The target is a lipid/polyisoprenoid-binding YceI-like domain-containing protein from Bacteroidota.

Target sequence: MEQLRICLGILAWLVFGNTVSGQSHFIARDGMIHFKSDAPLELIEARSEHLSGVLQPESDGFAFSVDIRSFQGFNSPLQREHFNENYLESRRFPRATFTGKIIEDIDFSEPGSYEVRAKGQLEVHGVRQERIIKGRLDIGKDGIRISAAFSVLLEDHQISIPQIVYQKIAEEILVDLNINLRPLEAK

Starting antibody Fv, numbered sequentially along each chain: VH: EVQLVESGGGLVQPGGSLRLSCAASGFKLYLDYMNWVRQAPGKGLEWVGQIKSIAEEGTTHYAESVKGRFTISRDDSKNSLYLQMNSLKTEDTAVYYCAREALFTSIPSEYWGQGTTVTVSS VL: DIVMTQTPLSLSVTPGQPASISCKSSQSLLYDGEYSLLNWVLQKPGQSPQRLIYEVSYRFSGVPDRFSGSGSGTDFTLKISRVEAEDVGVYYCMQDLSNITFGQGTKLEIK

Predicted structure:
Amino acid sequence: MEQLRICLGILAWLVFGNTVSGQSHFIARDGMIHFKSDAPLELIEARSEHLSGVLQPESDGFAFSVDIRSFQGFNSPLQREHFNENYLESRRFPRATFTGKIIEDIDFSEPGSYEVRAKGQLEVHGVRQERIIKGRLDIGKDGIRISAAFSVLLEDHQISIPQIVYQKIAEEILVDLNINLRPLEAK
Amino acid sequence: EVQLVESGGGLVQPGGSLRLSCAASGFKLYLDYMNWVRQAPGKGLEWVGQIKSIAEEGTTHYAESVKGRFTISRDDSKNSLYLQMNSLKTEDTAVYYCAREALFTSIPSEYWGQGTTVTVSS
Amino acid sequence: DIVMTQTPLSLSVTPGQPASISCKSSQSLLYDGEYSLLNWVLQKPGQSPQRLIYEVSYRFSGVPDRFSGSGSGTDFTLKISRVEAEDVGVYYCMQDLSNITFGQGTKLEIK
């Protein structure tokens, strides 16, 4: 009868908190996330196979996290060490995270491919930035595959580039990810 | 604002049972690791157990002193954590804290409740 | 379980003077060969515990820089360069390499 969209944020929270038994979450801990710094004098790439993610369909809520120290690749072990110690300060700020909600009202019970906008807080190097990131949801019988590509400005997260390496590290970092979330029934 | 409020403490006889609750606000409890820690009167801190995040399927771990008698669970719809305590002993007398270990923040973060008192006495 | 042993168990300090607390673990706290998972926790009188330091030497937000941690493997130290009245309470070392365990606690008082 009352099919009003009261405050979406508050109502979504209440629905999430009140809809219980049999409600599915979609989870994974083995997602892929890759970044690329394409600078005039050097291309730097690194990848992690340990992107964690949670999606709750009832609230359209999501949370993603990756341990910065899980990134591998780079052009040398020393470069990886500088990434962790000098740029990301990964012992002070061990994780990068993105938490928020999908803007579109998706029927997760209906298989298909959906283009979505994820609005949330991107936290890197201890600095939060509100972002709207476009992604794709491929909903199937066995789960939800999520893919996205976006950029991160180092300046937005207070990551300084030393003058000596200015032409080897890009200010704009390209990120792409792919993760298969599987259903997990919440108790 | 993050808050954790424990409740359900009280006086109980040895061999009895009691269920403690920890109500969370300002974060989604299932995303994090949640711990129970206790402190007997005049004594130090003792870890009781932990429930892992939903991304780790909510697996639980317990101190040897309570294993088999205590059970940690959560109710995501009420954003609440529980400690079911069975076969209580006098040495279980303590203030019980719930504590949050945040996993979805770039900066390491934690929060403790104010505690609830359990007294096991005949 | 990993046993954590603190010394001293009680410490009385004149305001403005340094304090030092030792913690030894029954086995190495190294994670993945790289980082020791040793923490320091403070419980002020009448308050809930709060973590001061993680990974041996890294301070939580809001913790004054007069608190510093050091050590490796099985031997760790918490130092307070100049003790203030607000520093009174019980200090615990804590490991989270496995099932969490605490030291016995060190009570810090102002003389």

Every structure and effect described here comes from a computational prediction, and none has been measured.

## Variant 1

With heavy-chain E56->D, F104->M and T105->S, the design comes out ahead in the prediction and becomes the incumbent. In CDR-H3, flexible M104 still lies against target strand residues A63, S65 and T99, trading F64 for T97. Heavy-chain D56 keeps the salt bridge to target R29, and heavy-chain S105 keeps the backbone hydrogen bond to target R95. Next door, S106 swaps a hydrogen bond to the target's R95 backbone for one to E123. No single mutation can take the credit.

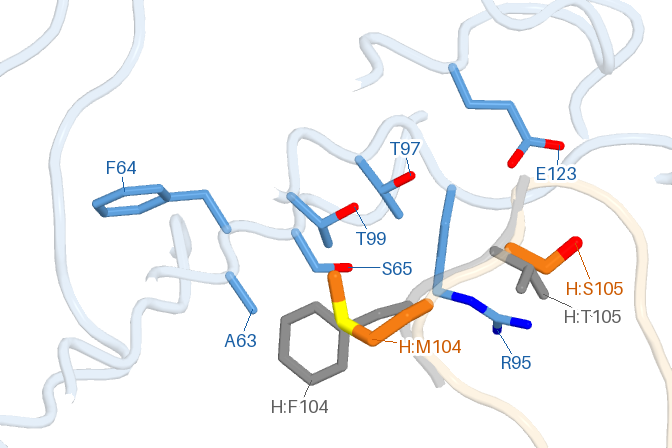
Heavy-chain F104->M and T105->S, with old side chains gray, new ones orange, and target residues including A63, R95 and T97 blue. Each close-up shows one of several predicted models, with close polar atoms joined by dashes; the text counts only contacts that most of the models share.

## Variant 2

Heavy-chain L103->E plus light-chain Y58->W comes out far behind the incumbent. Heavy-chain E103 retains the backbone bond to target R95, and light-chain W58 rests against target R91 and R92 as tyrosine does. The contacts leave this loss unexplained.

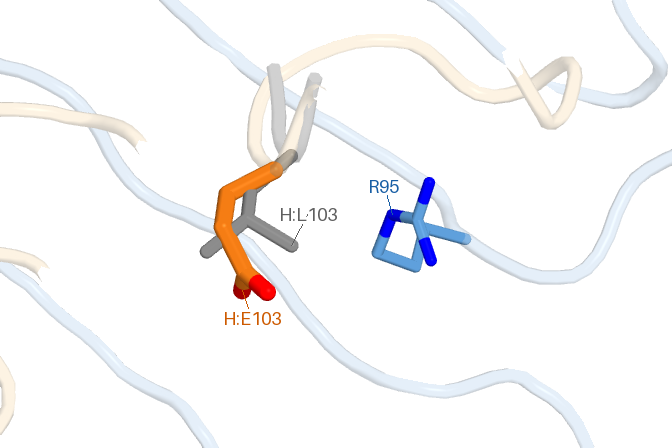
Heavy-chain L103->E beside target R95.

## Variant 3

Combining heavy-chain A55->S with light-chain Y35->F and Y54->H puts the design far behind, with no reliably predicted binding position. In the incumbent, heavy-chain A55 only grazes the target, light-chain Y35 leans on target R69, and light-chain Y54 hydrogen-bonds to the target's R91 backbone. Losing the tyrosine hydroxyls may matter, but there are no trustworthy new contacts to check.

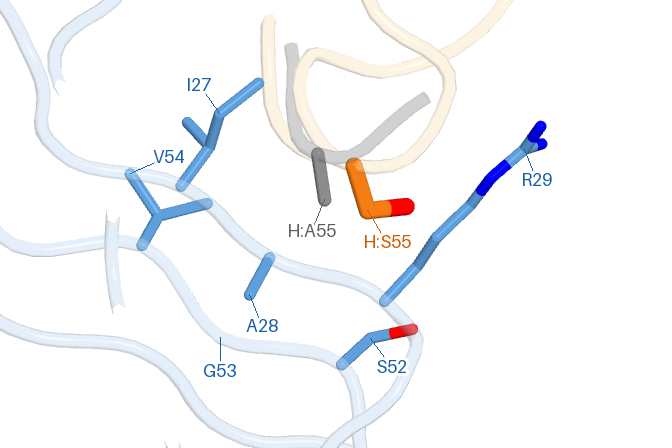
Heavy-chain A55->S, overlaid on the incumbent's pose near target I27, R29 and V54.

## Variant 4

Heavy-chain Y33->D and light-chain Y31->K come out ahead in the prediction, and both join the incumbent. Neither position, in CDR-H1 and CDR-L1 respectively, touches the target consistently before or after. Heavy-chain M104 does add contact with target F64, so an indirect effect on loop shape is possible.

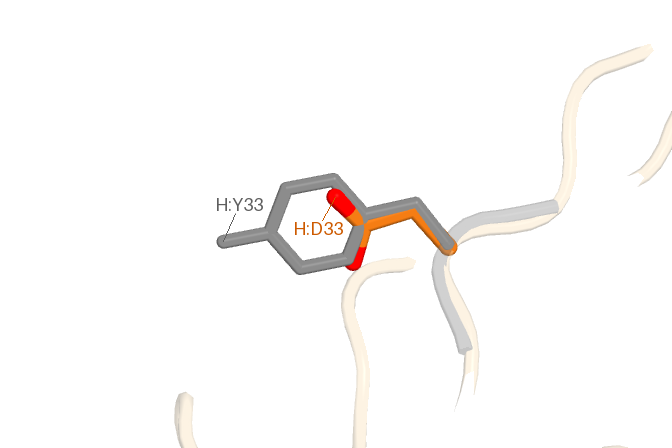
Heavy-chain Y33->D, with no target residue close enough to draw.

## Variant 5

The prediction places heavy-chain L103->E with P108->M far behind. Within CDR-H3, E103 keeps its backbone bond to target R95 and gains a salt bridge to target R29, while M108 takes over proline's contact with target P94. A new charge pair evidently guarantees nothing. Both variants containing L103->E fare badly, which casts suspicion on it, though removing proline could also loosen the loop.

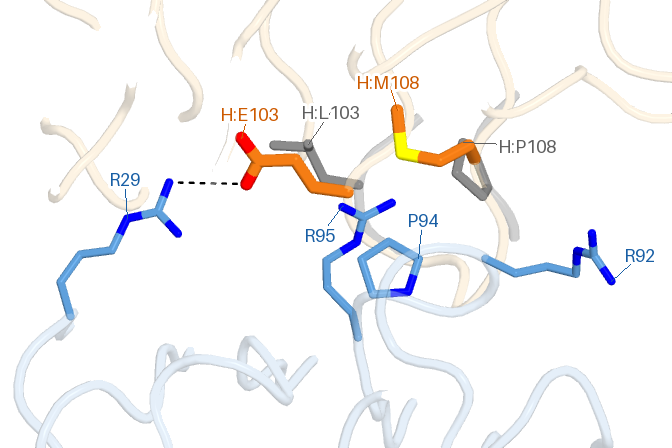
Heavy-chain L103->E and P108->M with target R29, R92, P94 and R95.

## Variant 6

Heavy-chain Y30->D, D56->N and S105->G together come out behind. Heavy-chain D30 hydrogen-bonds to target H25, giving up the ring's packing there and its bond to target Q56. Neutral heavy-chain N56 replaces the salt bridge to target R29 with a hydrogen bond and packing. Heavy-chain G105 adds a backbone bond to target T97, but its neighbour M104 loses target F64 and S65. The new bonds may not repay those losses.

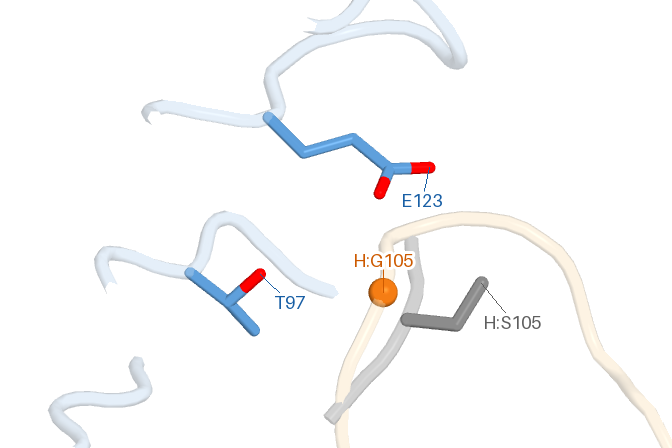
Heavy-chain S105->G near target T97 and E123.

## Variant 7

Pairing heavy-chain A102->D with light-chain E55->Q leaves the design far behind in the prediction. Light-chain E55 forms salt bridges with target R69 and R91, whereas glutamine only hydrogen-bonds to the R91 backbone. Lost charge pairing is a plausible cause. However, while heavy-chain D102 keeps its backbone bond to target R95, nearby heavy-chain M104 loses target F64, S65 and T97, so CDR-H3 may contribute too.

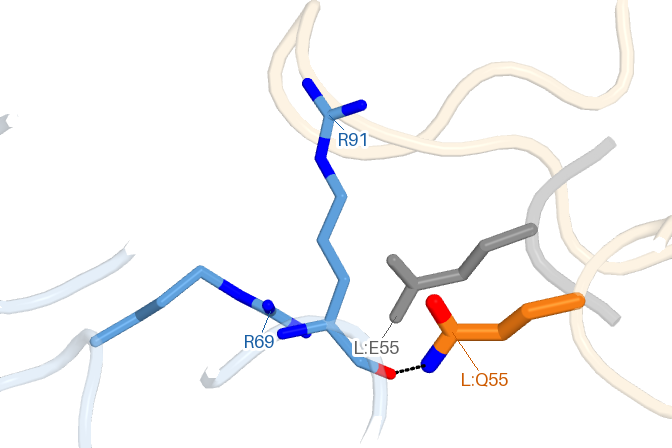
Light-chain E55->Q with target R69 and R91.

## Variant 8

Heavy-chain D56->S and I107->L, with light-chain Y58->R, fall far behind, and the predicted docking is uncertain. Judging from the incumbent, serine removes the charge facing target R29, and leucine reshapes the side chain fitted against target F93 and G126. Arginine would also bring positive charge beside target R91 and R92.

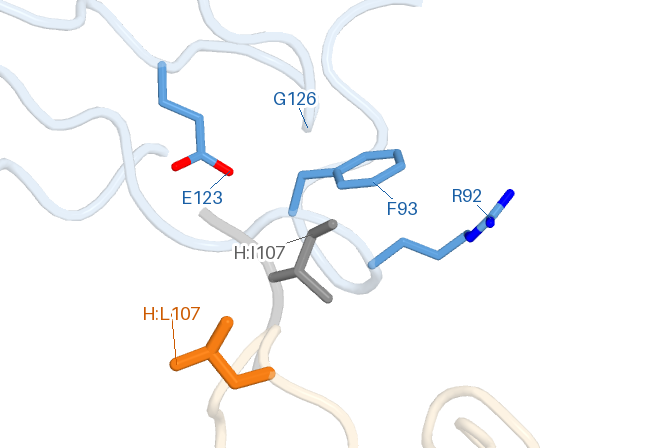
Heavy-chain I107->L, overlaid on the incumbent's pose near target F93 and G126.

## Variant 9

A variant carrying heavy-chain E57->K and light-chain Y54->V and Y58->W comes out far behind. Lysine only brushes target I27, where glutamate makes proper contact. Valine, at a framework position, has no hydroxyl and loses the bond to the target's R91 backbone. Tryptophan holds target R92 but lets go of R91. A new hydrogen bond from light-chain S57 to target R91 apparently cannot compensate.

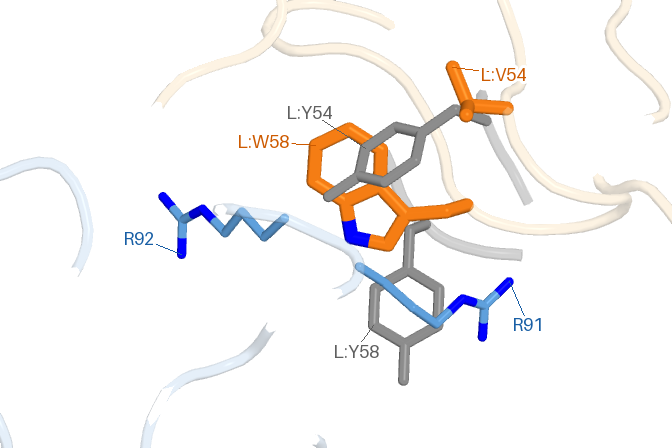
Light-chain Y58->W and Y54->V beside target R91 and R92.

## Variant 10

Heavy-chain A55->I and S105->K plus light-chain Y58->G land far behind in the prediction, without a dependable model of the complex. Isoleucine may crowd a spot where alanine just reaches the target, and lysine adds positive charge near target R95. Glycine removes the ring that lies against target R91 and R92.

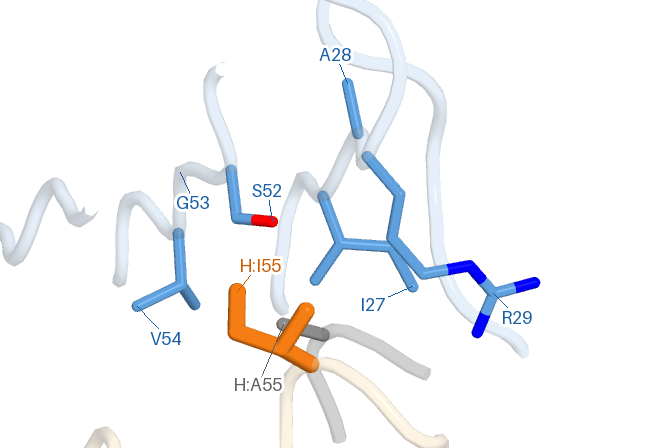
Heavy-chain A55->I with target I27, R29, S52 and V54.

## Variant 11

With heavy-chain A55->L and M104->T and light-chain E34->D, the design comes out far behind. Leucine gains packing against target I27, R29, S52 and G53, although heavy-chain L31 loses target V54. Threonine gives up methionine's whole strand patch, making only a backbone bond to target T97. Aspartate loses glutamate's salt bridge to target R80, probably because it is too short.

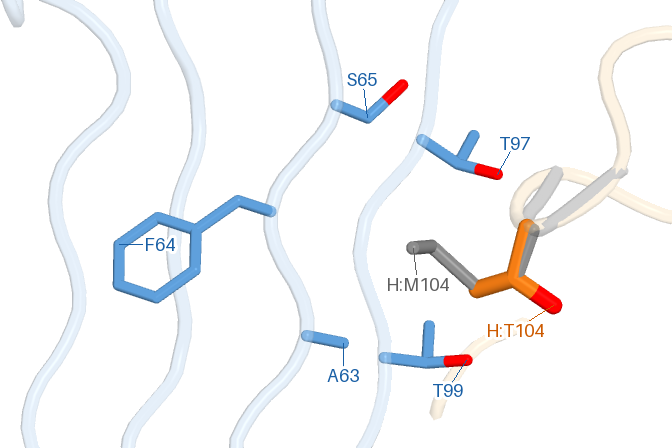
Heavy-chain M104->T with target A63, F64, S65, T97 and T99.

## Variant 12

Heavy-chain K52->R, A55->L and P108->Y finish behind the incumbent. Arginine, like the lysine it replaces, makes no lasting target contact, and tyrosine preserves the contact with target P94. Leucine settles against target S52, G53 and V54, but heavy-chain L31 and I54 both lose V54, suggesting that the added bulk displaces its neighbours. Heavy-chain I107 also loses target G126 while gaining a backbone bond to R95.

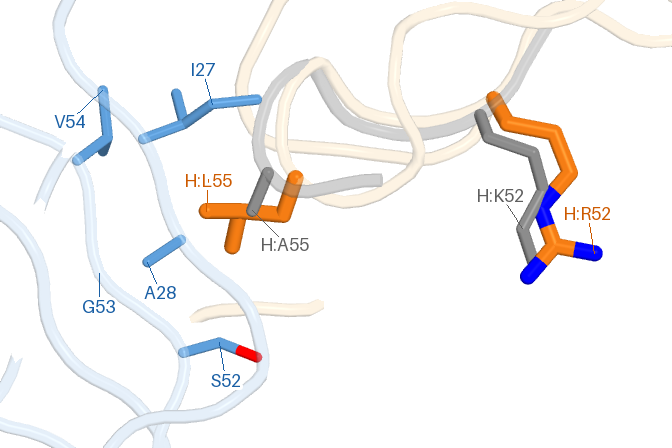
Heavy-chain A55->L and K52->R with target S52, G53 and V54.

## Variant 13

The prediction puts heavy-chain I107->L with light-chain Y58->K far behind and cannot place the antibody with confidence. As in variant 8, altered branching against target F93 and G126 arrives together with a positive charge beside target R91 and R92. Poor fit, repulsion or both could be responsible.

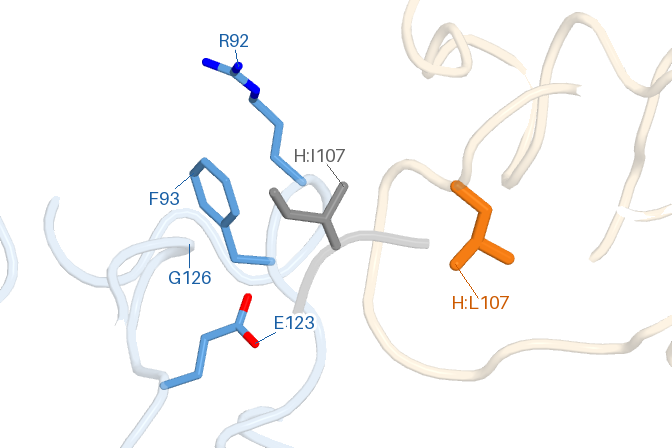
Heavy-chain I107->L, overlaid on the incumbent's pose among target R92, F93, E123 and G126.

## Variant 14

Heavy-chain S106->F with light-chain Y35->K and Y54->F comes out far behind, and its placement on the target is unreliable. The phenylalanines lack the hydroxyls that, in the incumbent, link heavy-chain S106 to target E123 and G126, and light-chain Y54 to target R91. Lysine may also be repelled by target R69.

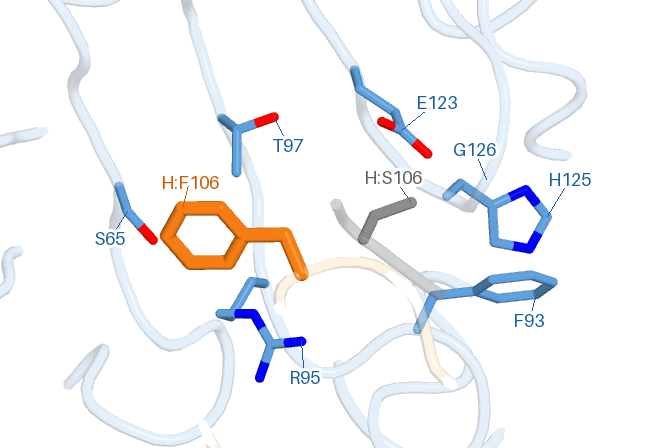
Heavy-chain S106->F, overlaid on the incumbent's pose near target R95, E123 and G126.

## What this target wants

The best design is variant 4, which comes out far ahead of the start in the prediction and has a confidently modelled interface. It carries heavy-chain Y33->D, E56->D, F104->M and T105->S, plus light-chain Y31->K.

Final sequence: VH: EVQLVESGGGLVQPGGSLRLSCAASGFKLYLDDMNWVRQAPGKGLEWVGQIKSIADEGTTHYAESVKGRFTISRDDSKNSLYLQMNSLKTEDTAVYYCAREALMSSIPSEYWGQGTTVTVSS VL: DIVMTQTPLSLSVTPGQPASISCKSSQSLLKDGEYSLLNWVLQKPGQSPQRLIYEVSYRFSGVPDRFSGSGSGTDFTLKISRVEAEDVGVYYCMQDLSNITFGQGTKLEIK

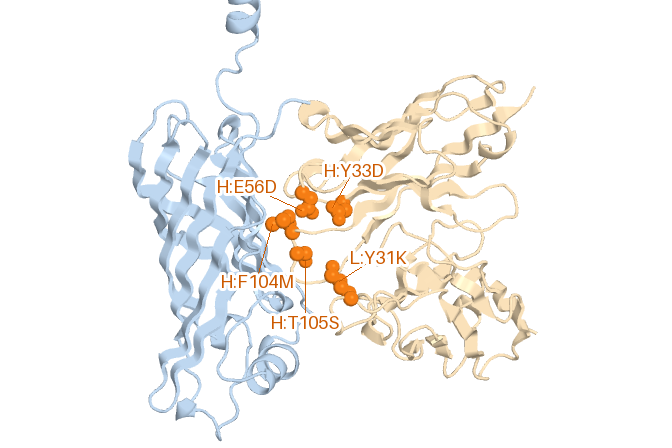
The final complex, with the target pale blue, the binder pale orange and mutated side chains as orange spheres.

Because every variant combines mutations, preferences at single positions are inferences. The predictions favor a CDR-H3 whose backbone hydrogen-bonds to target R95. On that heavy-chain loop, they favor flexible, hydrophobic M104 across the target's strands, small, polar S106 at target E123, and I107 and P108 against target F93 and P94.

Elsewhere, heavy-chain Y30, L31 and I54 supply aromatic and aliphatic packing around target H25 and V54, and an acid at heavy-chain 56 pairs with target R29. The target's arginine-rich patch of R69, R80, R91 and R92 is best met by light-chain glutamates at 34 and 55 and tyrosines at 35, 54 and 58.

The predictions argue against positive charge directly facing those arginines, shortening or neutralizing those glutamates, and replacing those tyrosines. They also disfavor extra bulk at heavy-chain 55 or 106, and glutamate at heavy-chain 103, even when it finds a salt bridge.